Mutating a minibinder against a bacterial DUF86 domain-containing protein

The target is a DUF86 domain-containing protein from bacteria.

Target sequence: MPVKDPKIYLNHILESILAIREYVSKLTEEEFFEDTEKQDAVIRRFEVIGEAIKNVSSDVRSGDLDIPWKKMAGFRDVLIHQYFNVNLAQVWDTIQKDLDGLEFAVKKLLNLL

Starting binder: DEEEESSSFFGSLSFSIRVFELATRIAVESKNVDFLFSALELFNGLENGVLTEEEAEEYIEKFSEEYQELFREYLEEYRELKAQQ

Modelled complex:
């Protein structure tokens, strides 16, 4: 009888967004590309975000609908990072374009719970 | 080069964030947080190839009529996001 509380994962997302913003708060894109320590920290926080989204996505709150999902084998993965192959411009773009929407969404969800 | 490999990895994260936001809108608009999980199951099933488009429509048909229209609207937005990927 697994009980998953999505609030835990949603709060992990918020904490990671705040950390990422703090890490890059005074950096330009060029400075971020030159700062491997900040790059590593940001990437680690995105890994936390990806895992949190995955855990919310795999919640087994049956009872919504009768769906023959069984166990969706292979569901687990696409968020696997490859640290040495990361495209830094895409990382920077995600910071600038996606974090605000994600934060807004997570806060709205927390208010519904 | 493997911009394909590198882009696919981080593109998948950005896409996952956007899909999560989309599923969130369903839950908020319906005022039903359980629909967050239903939407994520639907979209991830399509993304991972576990569901065909026909099976996705069958999934939606199990909701009450009011919610079927909501899910179909957001399924179309999911398709647009995926086409950009």
């Amino acid at each position: 009888m697994p009980v998953k509380d999505p609030k835990i994962y949603l709060n992990h997302i918020l904490e990671s967004i705040l950390a990422i913003r703090e890490y890059v708060s005074k950096l330009t894109e060029e400075e971020f590309f030159e700062d491997t320590e900040k790059q590593d920290a940001v990437i680690r926080r995105f890994e936390v975000i990806g895992e949190a989204i995955k855990n919310v996505s795999s919640d087994v709150r049956s009872g919504d609908l009768d769906i023959p999902w069984k166990k969706m084998a292979g569901f687990r993965d696409v968020l696997i990072h490859q640290y040495f192959n990361v495209n830094l411009a895409q990382v920077w773009d995600t910071i600038q374009k996606d974090l605000d929407g994600l934060e807004f969404a997570v806060k709205k969800l927390l208010n519904l719970l | 080069d493997e911009e394909e490999e590198s882009s696919s990895f981080f593109g998948s994260l950005s896409f996952s964030i956007r899909v999560f936001e989309l599923a969130t809108r369903i839950a908020v608009e319906s005022k039903n947080v359980d629909f967050l999980f239903s939407a994520l199951e639907l979209f991830n099933g399509l993304e991972n190839g576990v569901l065909t488009e026909e099976e996705a429509e069958e999934y939606i048909e199990k909701f009450s009529e009011e919610y079927q229209e909501l899910f179909r609207e957001y399924l179309e937005e999911y398709r647009e996001l995926k086409a950009q990927q």

All structures and effects on binding described here come from computation, not measurement.

1. Binder L36, in helix 2, rests against target L109. What does L36F do? The mutant is a better predicted binder and becomes the incumbent, the design on which further mutations are made. F36 keeps target L109 and adds V56. The pose shifts, and binder F20 trades target V56 for A105 and V106. The larger ring probably fills this hydrophobic space more fully, though the shift may also contribute.

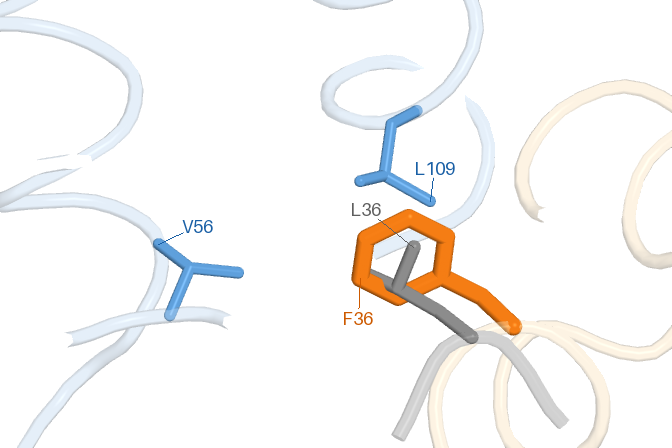
L36F beside target V56 and L109, with the old side chain in gray, the new one in orange and target residues in blue. Throughout, dashed lines are the polar contacts of just the one model drawn; only those that persist from model to model count as bonds in the text.

2. Binder S7, early in helix 1, only grazes target N87 and Q90. Does the longer side chain of S7Q matter? Predicted binding is about the same, and the incumbent stays. Although the pose shifts, Q7 merely brushes target Q90, so neither polar side chain seems to contribute much.

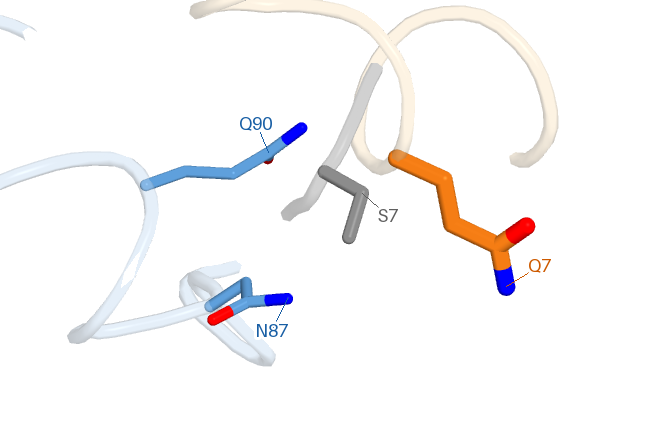
S7Q with target N87 and Q90.

3. In helix 1, binder F20 lies among target L10, I53, L102, A105, V106 and L109. How does F20V fare? It is predicted to destabilize the complex severely, so F20 is retained. Of those partners, V20 reaches only I53. Valine is still hydrophobic, but it appears too short for the pocket that the ring occupies.

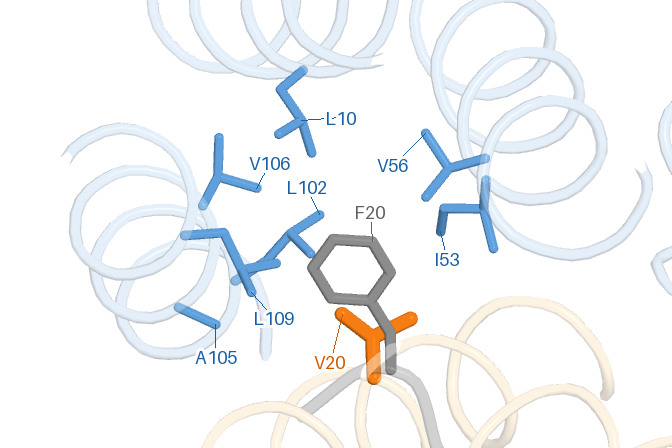
F20V with target L10, I53, V56, L102, A105, V106 and L109.

4. Binder E2, at the start of helix 1, has no lasting contact with the target. What follows from E2V? The mutation is computed to be roughly neutral and is not adopted. V2 finds no steady partner either, which suggests that this position lies outside the interface.

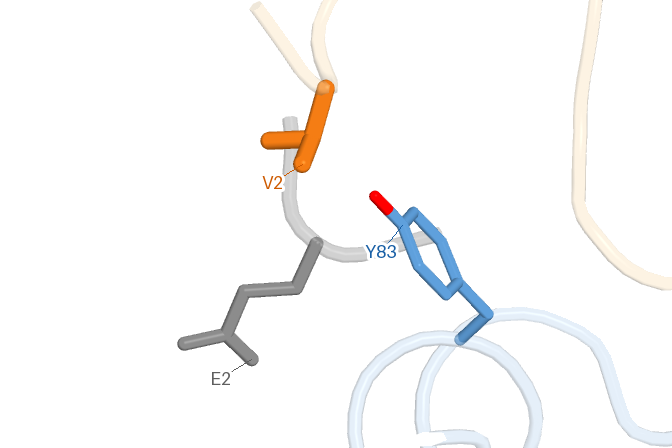
E2V near target Y83, with the old binder laid onto the new pose.

5. Binder E21, in helix 1, touches target G101 and hydrogen bonds to the backbone of L102. What happens when E21K reverses its charge? The result is a far poorer predicted binder than the incumbent, and it is discarded. K21 still meets target G101, but the hydrogen bond is gone. A carboxylate can accept a hydrogen bond from a backbone amide, whereas lysine's ammonium group cannot, which may explain the loss.

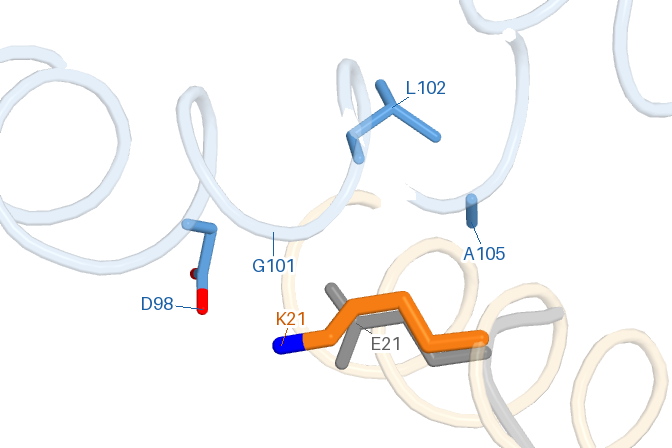
E21K with target D98, G101, L102 and A105.

6. Binder S14, also in helix 1, hydrogen bonds to target D98. How does S14R compare? It is predicted to stabilize the complex, making L36F/S14R the incumbent. R14 forms salt bridges with target D93 and D98, and it lies against T94 and hydrogen bonds to it. Arginine's length and positive charge seem well matched to an acidic patch that serine only partly reaches.

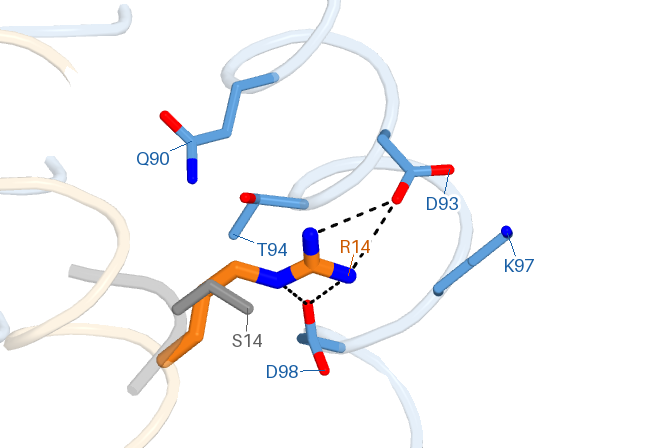
S14R with target Q90, D93, T94, K97 and D98.

7. Farther along helix 1, binder T24 sits against target A105 and L109. What is the effect of T24R? This mutation is computed to be highly unfavorable, and threonine stays. The mutant cannot be placed reliably on the target, so its contacts are unknown. Plausibly, a long, charged side chain cannot be accommodated where the helix runs close to a nonpolar surface.

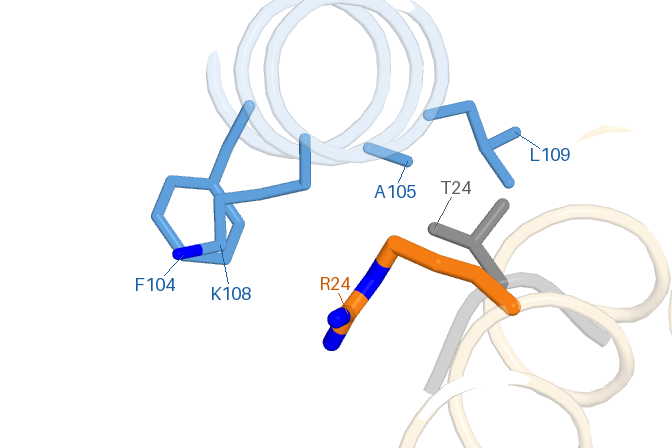
T24R with target F104, A105, K108 and L109.

8. Binder F9 contacts target E47 and L79 from helix 1. What comes of F9P? Predicted binding hardly changes, leaving the incumbent in place. P9 meets target Q82 instead, and binder N44 picks up target M72. These contacts may offset the loss of the ring, and proline's usual cost to a helix may be small this near the start of the chain.

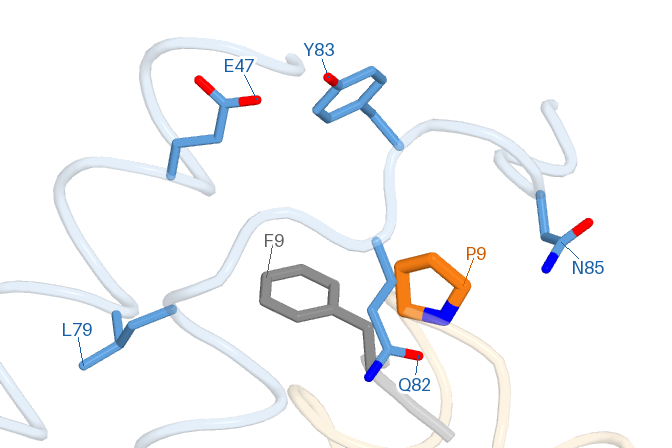
F9P with target E47, L79, Q82, Y83 and N85.

9. Binder E5, early in helix 1, lacks a steady target partner. Does E5Y change predicted binding? Not appreciably, and the mutation is left behind. Y5 reaches target Q82, while binder V28 loses target K108. The changes may cancel, or a contact at the rim may simply be worth little.

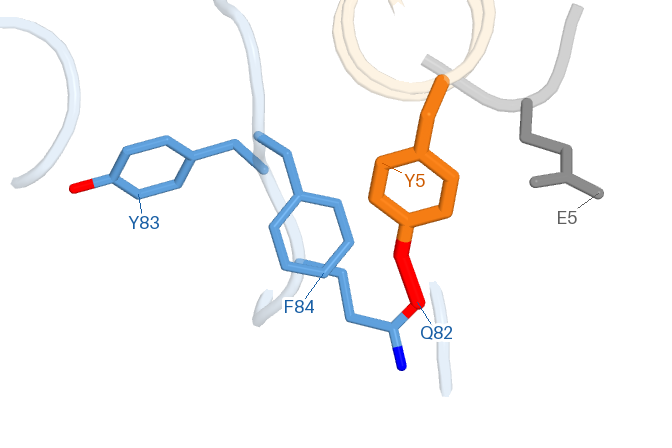
E5Y with target Q82, Y83 and F84.

10. The incumbent's R14 pairs with target D93 and D98 and hydrogen bonds to T94. Where does R14T leave the design? It is a poorer predicted binder, so arginine remains. T14 only skims target T94 and D98, and the salt bridges disappear. Since serine also trails arginine, a short hydroxyl side chain probably lacks the reach and charge that suit this patch.

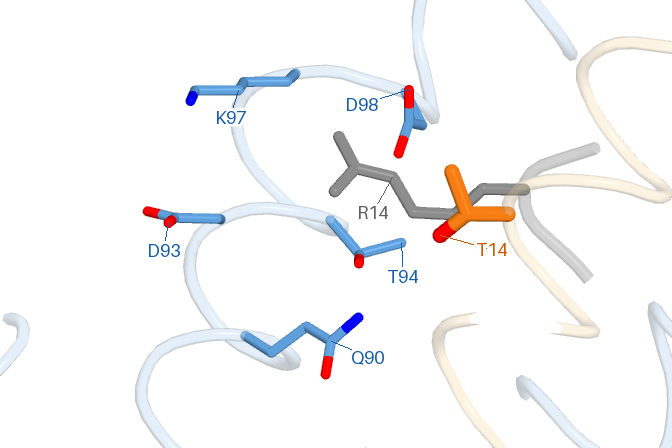
R14T with target Q90, D93, T94, K97 and D98.

11. In helix 2, binder F37 leans on target P6 and V60. How does F37L affect the complex? It is predicted to destabilize it and is not kept. L37 makes only glancing contact with target V56 and V60, although binder F9 gains target Y83. The broad aromatic ring likely covers this nonpolar patch in a way that leucine cannot.

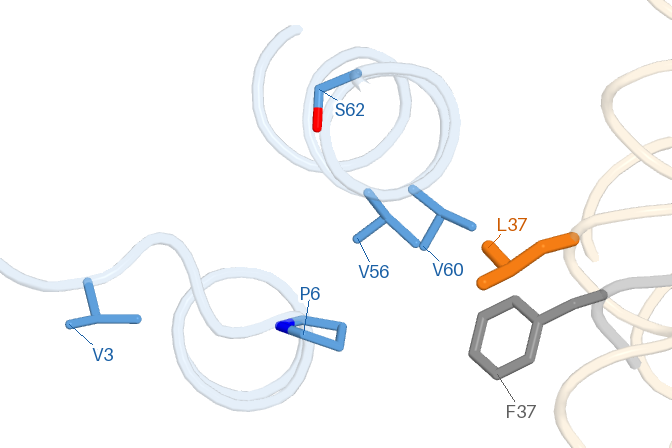
F37L with target V3, P6, V56, V60 and S62.

12. Binder A27, late in helix 1, is just within reach of target L112. What does the added bulk of A27V do? The mutation is computed to be strongly unfavorable, and the incumbent stands. V27 gains target L109, but binder F20 loses target L10 and binder F10 loses target Q90. The branched side chain may wedge helix 1 out of its seat, and valine also favors helices less than alanine does.

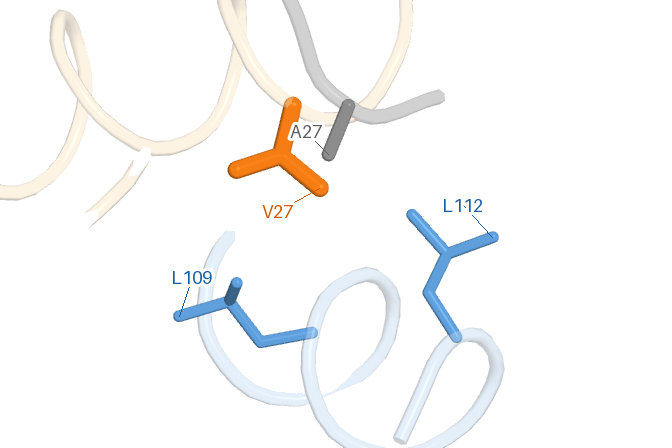
A27V with target L109 and L112.

13. At the same binder position, where alanine lightly touches target L112, how does the aromatic mutation A27F perform? It gives a much poorer predicted binder, so A27 stays. F27 contacts target L109, L112 and L113, yet binder F20 again loses target L10, and binder V33 loses target L112. Both larger residues thus gain local contacts while disturbing F20, suggesting that this position needs to be small.

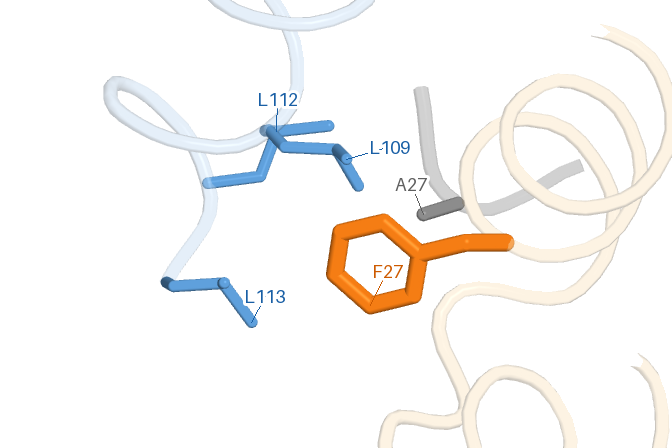
A27F with target L109, L112 and L113.

14. In the incumbent, binder F20 is surrounded by target L10, I53, V56, L102, A105, V106 and L109. What is the consequence of F20A? A large destabilization is predicted, and the mutant is dropped. No dependable model of the bound state emerges. Together with F20V, this points to the ring as an anchor whose volume smaller hydrophobic residues cannot replace.

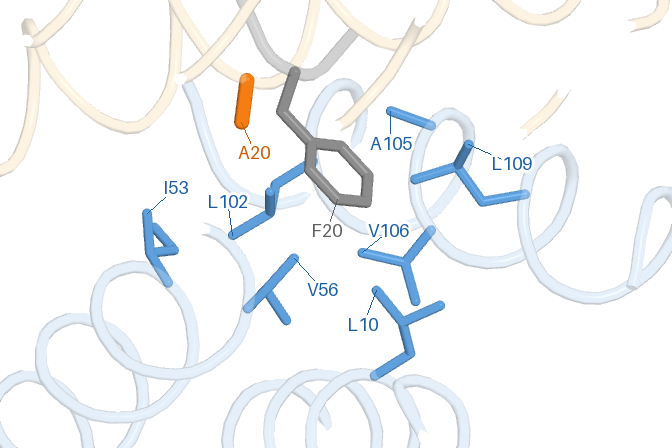
F20A with target L10, I53, V56, L102, A105, V106 and L109.

15. Binder E21 now lies against target G101 and L102, with its hydrogen bond to the L102 backbone intact. How does E21F turn out? It is computed to be very unfavorable, and glutamate is retained. F21 touches target G101 and A105 but makes no hydrogen bond, and binder F20 loses target A105. Lysine and phenylalanine both give up the backbone bond, making its loss the likeliest shared cause.

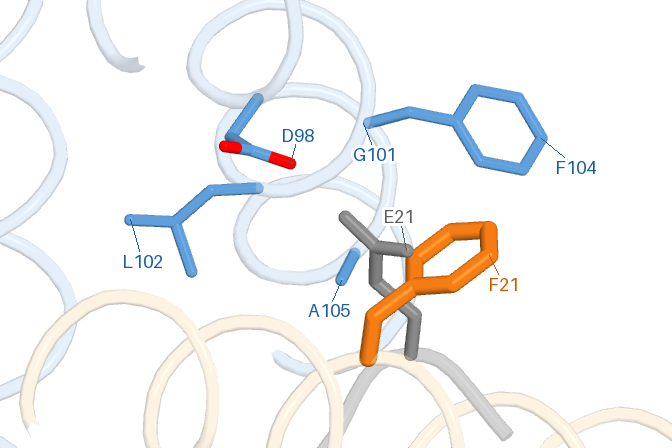
E21F with target D98, G101, L102, F104 and A105.

16. Binder F10, in helix 1, contacts target F46, V86, Q90 and V91. What happens with F10V? The mutation is computed to be favorable and joins the incumbent. V10 keeps only target Q90, and binder E21 no longer nestles against target L102. The contacts do not explain the gain, though the ring may have been crowded here.

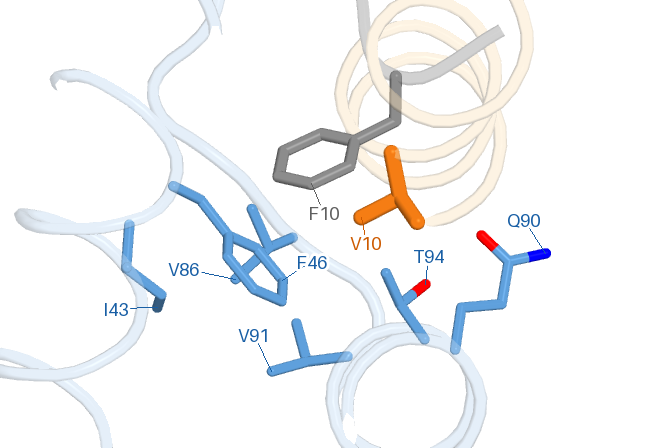
F10V with target I43, F46, V86, Q90, V91 and T94.

17. Binder E4, near the start of helix 1, makes no persistent target contact. What does E4F bring? The mutant is about level with the incumbent in predicted binding and is not carried forward. F4 settles against N85 in a target loop. As with E5Y, an aromatic contact at the rim appears to add little.

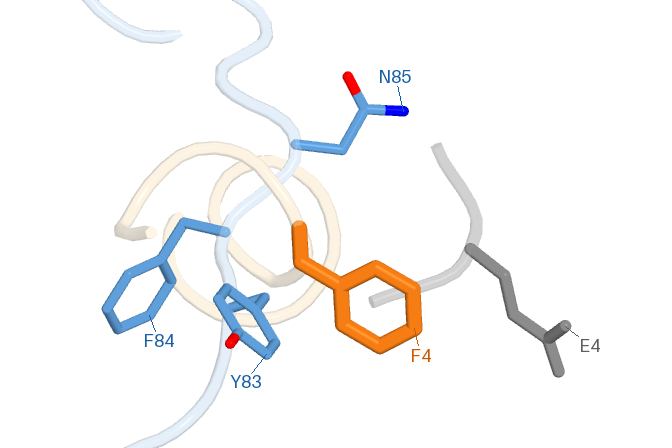
E4F with target Y83, F84 and N85, with the old binder laid onto the new pose.

The best design overall is F10V/S14R/L36F, a far better predicted binder than the starting design.

Final binder: DEEEESSSFVGSLRFSIRVFELATRIAVESKNVDFFFSALELFNGLENGVLTEEEAEEYIEKFSEEYQELFREYLEEYRELKAQQ

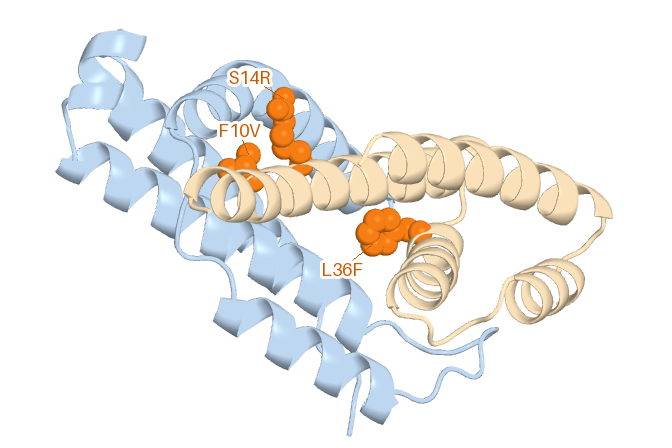
The final complex, with the target in pale blue, the binder in pale orange and the side chains changed by F10V/S14R/L36F as orange spheres.

Against this target, the predictions favor aromatic side chains at particular hydrophobic sites. Binder F20 fills the pocket around target L10, I53, L102, A105 and V106, binder F36 covers target V56 and L109, and binder F37 covers target P6 and V60. The smaller residues tried at these positions all give poorer predicted binders, most sharply at 20. The favored polar residues are a long, positive side chain at binder position 14, facing target D93 and D98, and glutamate at binder position 21, hydrogen bonded to the backbone of target L102.

Elsewhere on the binder, the predictions favor modest size: valine over phenylalanine at 10, threonine over arginine at 24, and alanine over valine or phenylalanine at 27. The mutations tried at 2, 4, 5, 7 and 9 make little computed difference. The changes to avoid, by these predictions, are shrinking the aromatic anchors, giving up the salt bridges at 14 or the hydrogen bond at 21, and adding bulk where helix 1 approaches target A105, L109 and L112.